A binder for this bacterial ABM domain-containing protein has to cover a mixed surface, where helices meet strands and aromatic and aliphatic side chains lie among charged and polar ones. The chemical problem is to shield the oily groups from water without stranding their polar neighbors.

Target sequence: MSVLTIIARLKAKPGHEADLERELSALLAPTRAEKGCIQYDMHRSHQDPGLFYFYENWESRELWNDHMKTPHITGFGAKQGDLAESWELFEGEKVG

Starting minibinder, 64 residues: SPPMDFSDYLRRMQRAIRRGDEEEARQVLKDHRREAIEEGDEGFLGAAPFLIFAFKRFLKKKNQ

Backbone model:
């Protein structure tokens, strides 16, 4: 089983940049404590203060699927429509 | 066949959006909801907003 790399991009609705950052930051500690979480790093864009990227590595896709079902993730999922205008996901593996 | 993982539904949704396939995008939402109810998996059902959000964004882009 190869390590799964996730790169998640989230863009805040205008006026909700700080709220989105706060809610996303709250995911860091509980996610890093999950089984299979190798790396879970949140980034803020220098060019767009409402744009955030997560760089993630997981021991397996199965453990990442477990992550998506956790209360901290599903709790954010219920709020995201009020805070974010978009999200996008890259799923892949390290090749270099 | 074994139940699909949530990531399988995400991949189906992303593929449908790339193809502009609204019918398949709607089917992804239906299939996910059906499986979540059949399995009784609250975490699996609780992830539905991620699929719904992607679908709504897809519809908004199409209407532009």
């Amino acid at each position: 089983m190869s390590v799964l790399t996730i790169i998640a991009r989230l863009k805040a609705k205008p006026g909700h940049e700080a709220d989105l950052e706060r809610e996303l930051s709250a995911l860091l500690a509980p996610t890093r404590a999950e089984k299979g979480c190798i790396q879970y790093d949140m980034h803020r864009s220098h060019q767009d203060p409402g744009l955030f990227y997560f760089y993630e590595n997981w021991e397996s896709r199965e453990l990442w699927n477990d992550h998506m079902k956790t209360p901290h993730i599903t709790g954010f999922g219920a709020k995201q429509g009020d805070l974010a205008e978009s999200w996008e996901l890259f799923e892949g593996e390290k090749v270099g | 066949s074994p139940p699909m993982d949530f990531s399988d539904y995400l991949r189906r949704m992303q593929r449908a959006i790339r193809r502009g396939d609204e019918e398949e995008a709607r089917q992804v939402l239906k299939d996910h909801r059906r499986e979540a109810i059949e399995e009784g998996d609250e975490g699996f059902l609780g992830a539905a907003p991620f699929l719904i959000f992607a679908f709504k964004r897809f519809l908004k882009k199409k209407n532009q």

Every structure and binding effect here is computed rather than measured.

## Round 1: Arg33

Binder Arg33 to Lys changes a helix 2 residue with no persistent target contact. Predicted binding is essentially unchanged, so the starting design remains the incumbent, the best design so far. Lysine keeps the charge and likewise stays off the target.

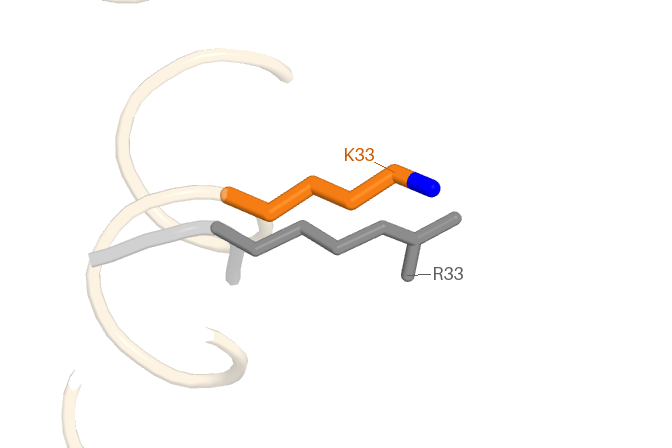
Arg33 to Lys, with the old side chain gray and the new orange; target residues, blue in other close-ups, are too distant to appear. Here and below, any dashes link polar atoms that lie close in one sampled model; the text counts only contacts that most of the models share.

## Round 2: Ser7 and Phe50

The binder takes Ser7 to Gln and Phe50 to Leu together. Ser7, in helix 1, touches target Arg61 and Trp64 and hydrogen-bonds to Asn65. Phe50, in helix 3, nestles among target Met68, Ile73, Phe76, Gly77, Gln80 and Trp87. The pair underperforms in silico and is dropped. No reliable binding arrangement emerges; glutamine may crowd its site or leucine underfill its own, but the effects cannot be separated.

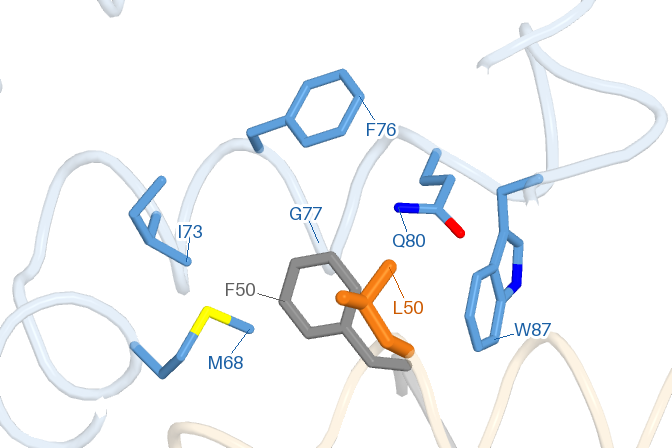
Phe50 to Leu amid target Met68, Ile73, Phe76, Gly77, Gln80 and Trp87.

## Round 3: Pro49

Binder Pro49 to Asn replaces a helix 3 residue resting on target Gly77. Computed binding goes up, making this the incumbent. Asn49 keeps that contact and adds a backbone hydrogen bond to target Gln80, although binder Phe50 loses touch with target Trp87. The new bond may help, as may relieving the helix of proline's constraints.

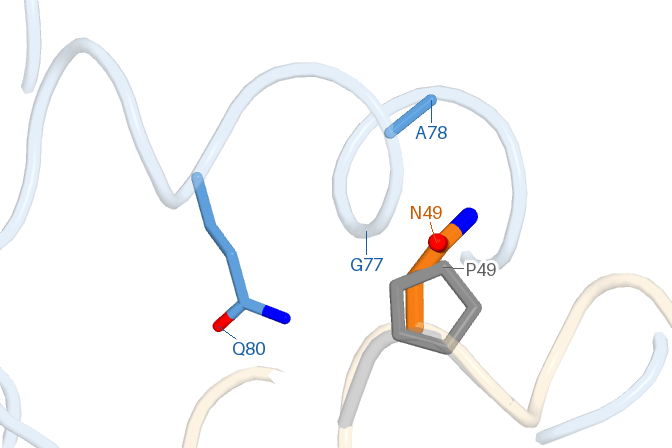
Pro49 to Asn beside target Gly77, Ala78 and Gln80.

## Round 4: Leu10

In helix 1, binder Leu10 to Lys alters a side chain lying against target Trp87. Predicted binding is much weaker, and leucine stays. The variant cannot be placed with confidence, plausibly because a charged amine is costly to bury where leucine offered only hydrocarbon.

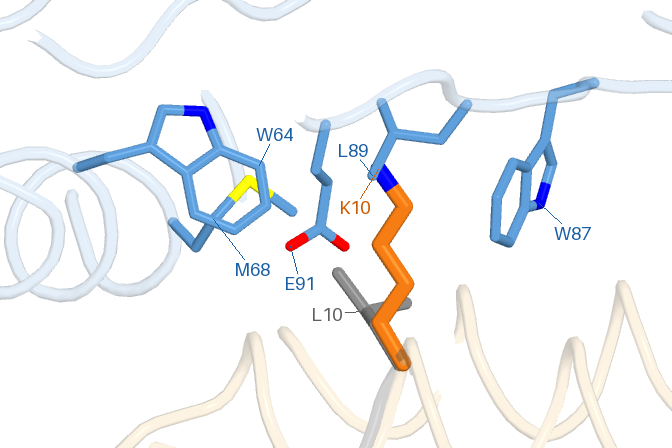
Leu10 to Lys, overlaid on the earlier design's pose, with target Trp64, Met68, Trp87, Leu89 and Glu91.

## Round 5: Arg11

Binder Arg11 to Glu reverses a helix 1 charge that pairs with target Glu91 but sits near the positive target Arg61. The calculation has no real preference, so arginine remains. Glu11 pairs with Arg61 instead, and binder Asp5 loses its hydrogen bond to target Asn65. One salt bridge apparently substitutes for the other.

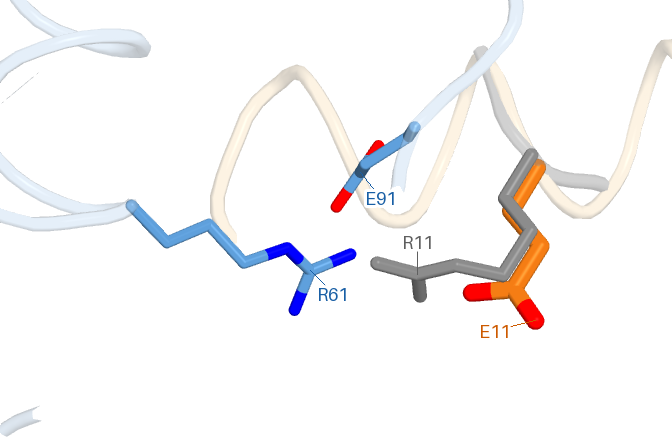
Arg11 to Glu with target Arg61 and Glu91.

## Round 6: Asn49

Binder Asn49 to Gly removes the side chain of the residue that touches target Gly77 and bonds through its backbone to Gln80. This is disfavored by the calculation and set aside. Glycine only grazes those residues, and its flexibility may also loosen the helix.

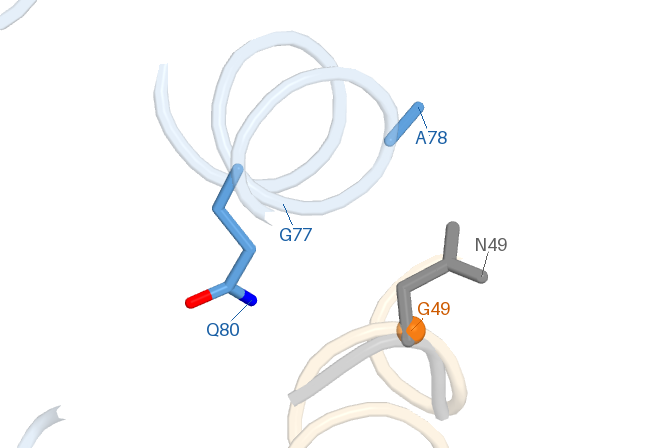
Asn49 to Gly near target Gly77, Ala78 and Gln80.

## Round 7: Phe50

Binder Phe50 to Val replaces the ring contacting target Met68, Ile73, Phe76, Gly77 and Gln80. Computed binding goes down sharply, and the incumbent stands. The variant has no dependable docked position. Valine is probably too short to fill this largely nonpolar site, and its branching suits helices poorly.

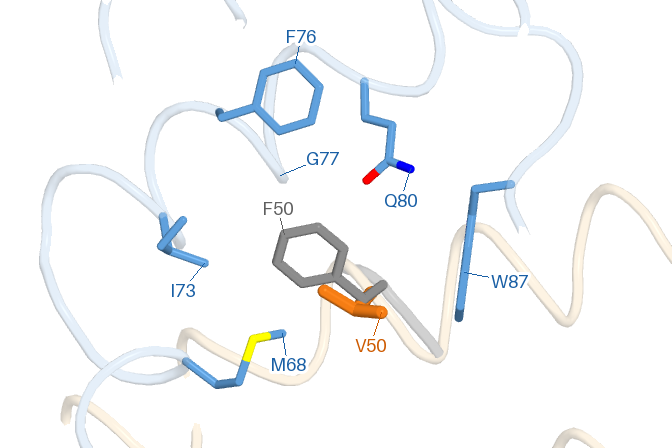
Phe50 to Val among target Met68, Ile73, Phe76, Gly77, Gln80 and Trp87.

## Round 8: Phe44

Binder Phe44 to Leu changes a helix 3 residue leaning on target Lys69. It outperforms the incumbent in silico by a wide margin and takes its place. Leu44 still meets Lys69, while binder Asp5 trades its hydrogen bond to target Asn65 for a salt bridge with that lysine. Binder Phe6 gains target Trp64, and binder Phe50 recovers target Trp87. The smaller side chain may let the whole face seat better.

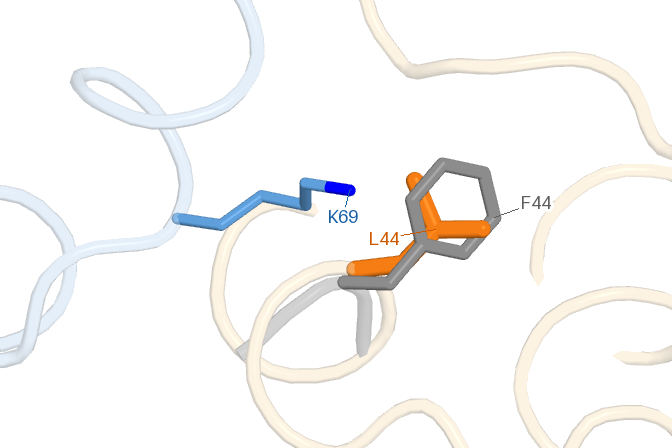
Phe44 to Leu next to target Lys69.

## Round 9: Asp41

In a binder loop, Asp41 to Leu replaces a salt-bridge partner of target Lys69. The calculation strongly disfavors it, so aspartate is retained. With no trustworthy model of the complex, the cause is uncertain. Leucine cannot pair with lysine, but an altered loop shape or an exposed oily group could matter more.

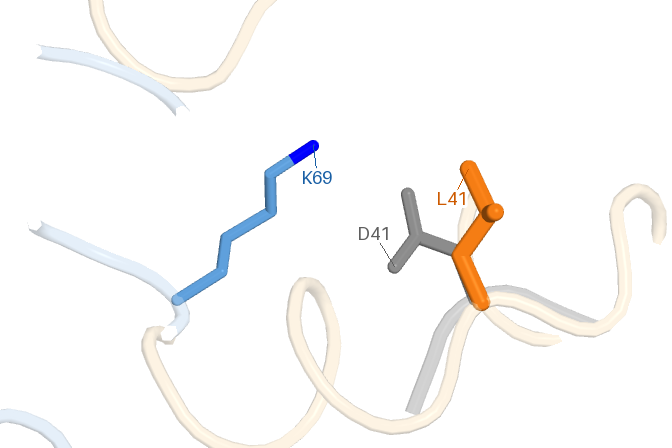
Asp41 to Leu with target Lys69.

## Round 10: Met13 and Arg57

This round combines binder Met13 to Leu and Arg57 to Gln. Met13, in helix 1, has no lasting target contact; Arg57, in helix 3, touches target Ser86 and now pairs with Glu88. Predicted binding is stronger, and both replacements are carried forward. Leu13 stays off the target. Gln57 keeps Ser86 and hydrogen-bonds to the backbone of target Trp87, while binder Lys61 takes over the bridge to Glu88. An amide is a natural partner for exposed strand backbone, though neither replacement can be credited alone.

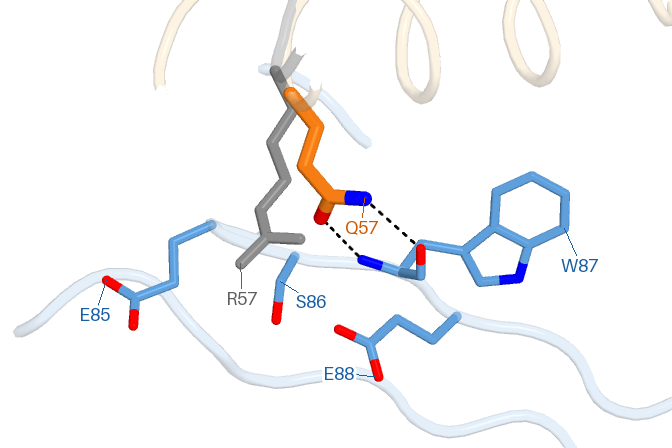
Arg57 to Gln alongside target Glu85, Ser86, Trp87 and Glu88.

## Round 11: Gly43 and Gly46

Binder Gly43 to Asp and Gly46 to Thr add side chains to helix 3. Both glycines skim target Thr74, and Gly43 also brushes Lys69. The variant underperforms heavily in silico and is discarded. Asp43 contacts Lys69, Thr46 contacts Thr74, and binder Ser7 gains a hydrogen bond to target Arg61. These added contacts do not explain the result; perhaps the helix needs clearance here.

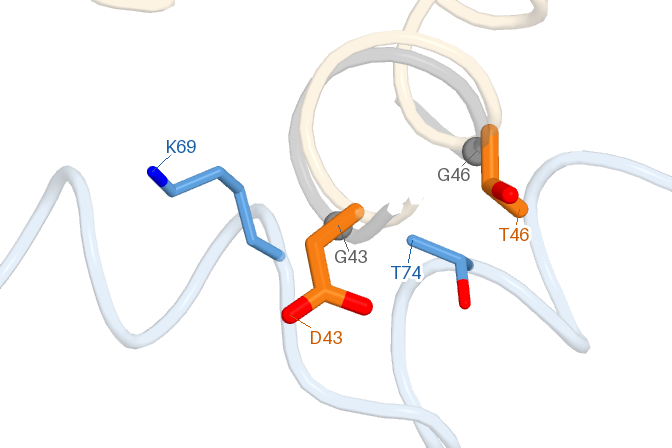
Gly43 to Asp and Gly46 to Thr with target Lys69 and Thr74.

## Round 12: Asp5

Binder Asp5 to Thr neutralizes a loop residue that touches target Asn65 and pairs with Lys69. Computed binding holds level, and Asp5 stays. Threonine gives up the salt bridge but hydrogen-bonds to Asn65, while binder Ser7 shifts a hydrogen bond from Asn65 to target Arg61. These exchanges seem to cancel.

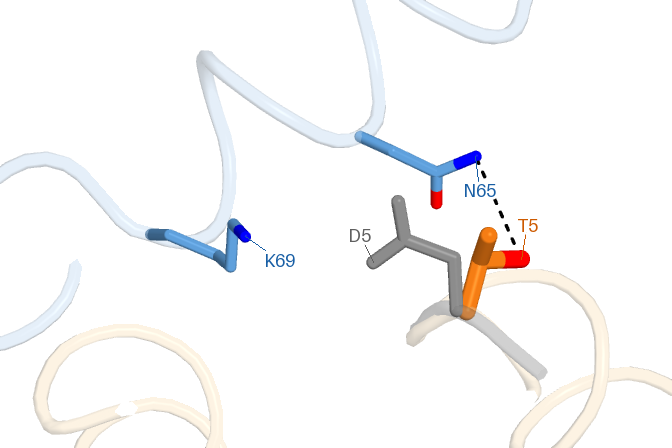
Asp5 to Thr near target Asn65 and Lys69.

## Round 13: His32

Binder His32 to Tyr changes a helix 2 residue without a regular target partner. Predicted binding is about the same, leaving the incumbent in place. Tyrosine finds no partner either. The bridge from binder Asp41 to target Lys69 disappears, suggesting that this bridge alone does not account for round 9.

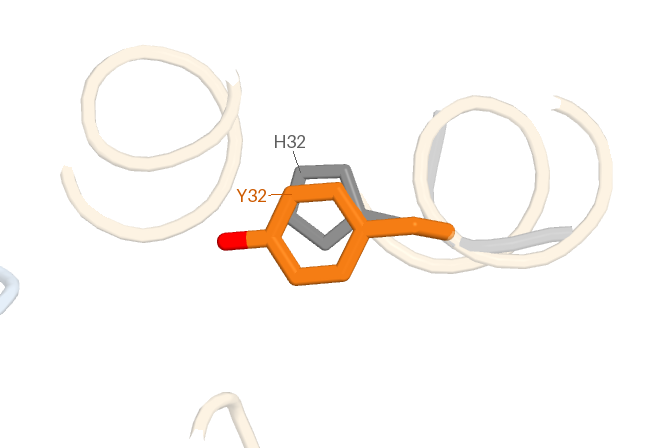
His32 to Tyr, with no target residue near enough to draw.

## Round 14: Phe50

Binder Phe50 to Ser puts a small hydroxyl in place of the ring spanning target Met68, Ile73, Phe76, Gly77, Gln80 and Trp87. Computed binding falls steeply, and phenylalanine is kept. Serine retains only Trp87, which binder Ala54 now also touches. As with valine, the likely cost is an underfilled hydrophobic site.

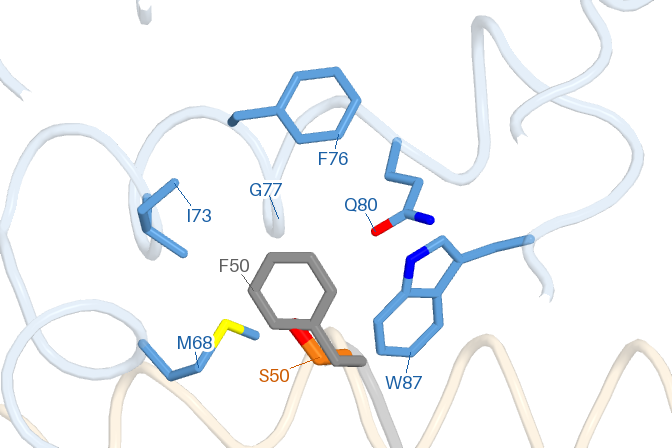
Phe50 to Ser with target Met68, Ile73, Phe76, Gly77, Gln80 and Trp87.

## Round 15: Asn49

Binder Asn49 to Tyr enlarges a residue that by now rests on target Gly77 and Ala78, without its earlier bond to Gln80. The two designs perform alike in silico, so asparagine remains. Tyrosine keeps both contacts, though binder Lys61 loses its bridge to target Glu88. The position appears to benefit from a side chain but gain nothing from extra bulk.

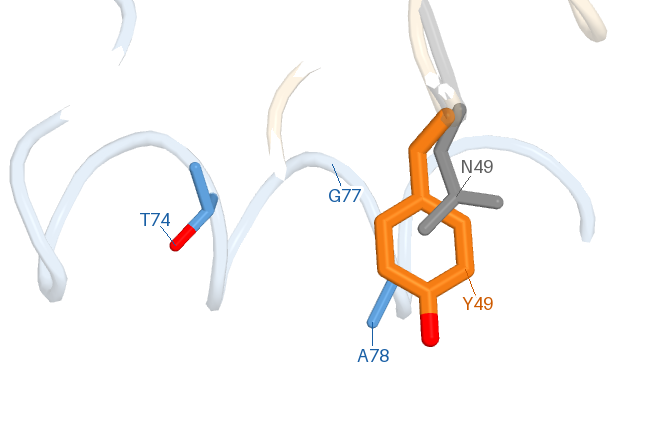
Asn49 to Tyr beside target Thr74, Gly77 and Ala78.

## Round 16: Leu10 and Leu44

Binder Leu10 to Arg and Leu44 to Asp put charges where the leucines meet target Trp87 and Lys69, respectively. Predicted binding is weaker, and neither is adopted. Arg10 leaves Trp87 for target Leu89 and a salt bridge with Glu91; Asp44 touches Lys69 without forming one. Binder Asp5 swaps its Lys69 bridge for a hydrogen bond to target Asn65. Binder Ser7 loses target Trp64 and moves a hydrogen bond from Asn65 to Arg61. The new polar contacts probably fail to repay the lost packing, though either replacement could be responsible.

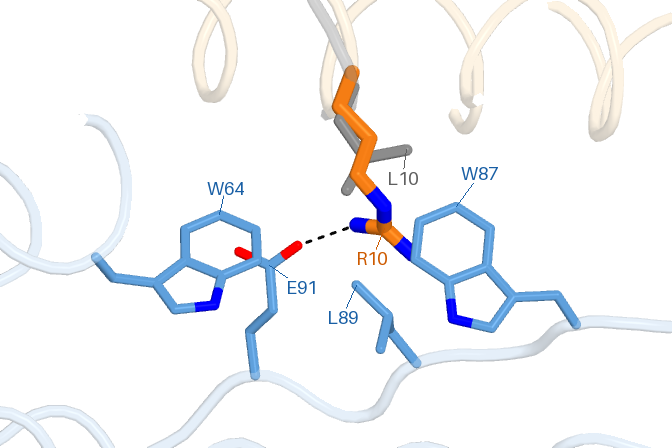
Leu10 to Arg with target Trp64, Trp87, Leu89 and Glu91.

## What the target wants

The best design is the incumbent from round 10, carrying Met13 to Leu, Phe44 to Leu, Pro49 to Asn and Arg57 to Gln. Its interface is confidently modelled, and its predicted binding is much stronger than the starting design's.

Final sequence: SPPMDFSDYLRRLQRAIRRGDEEEARQVLKDHRREAIEEGDEGLLGAANFLIFAFKQFLKKKNQ

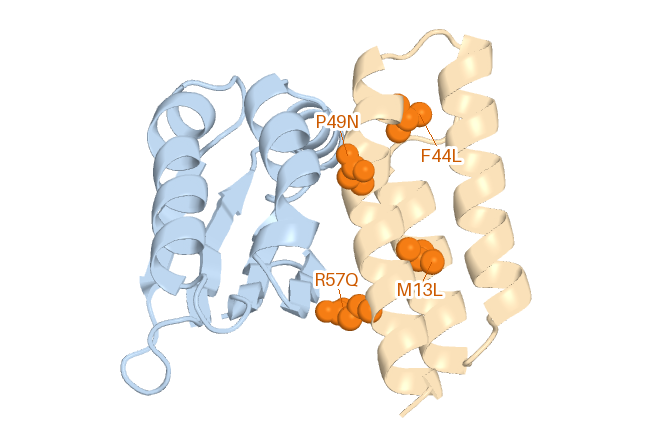
The final complex, with the target pale blue, the binder pale orange and side chains that differ from the start as orange spheres.

The predictions favor a hydrophobic center: a large aromatic ring at binder position 50, reaching from target Met68 and Phe76 to Trp87, and leucine at binder position 10 against Trp87. Binder Phe6 and Phe53 extend this packing, though neither is varied. Beside target Lys69, they favor leucine over phenylalanine at binder position 44, and aspartate over leucine at 41. Position 49 does better with asparagine than with proline or glycine, and accepts tyrosine.

At the rim, the favored design uses binder Ser7, Gln57 and Lys61 for polar contacts with target Asn65, the Trp87 backbone and Glu88, respectively, while binder positions 5 and 11 tolerate alternative polar pairings. The calculations argue against shrinking Phe50, putting a positive charge at position 10, or adding bulk at Gly43 and Gly46 together.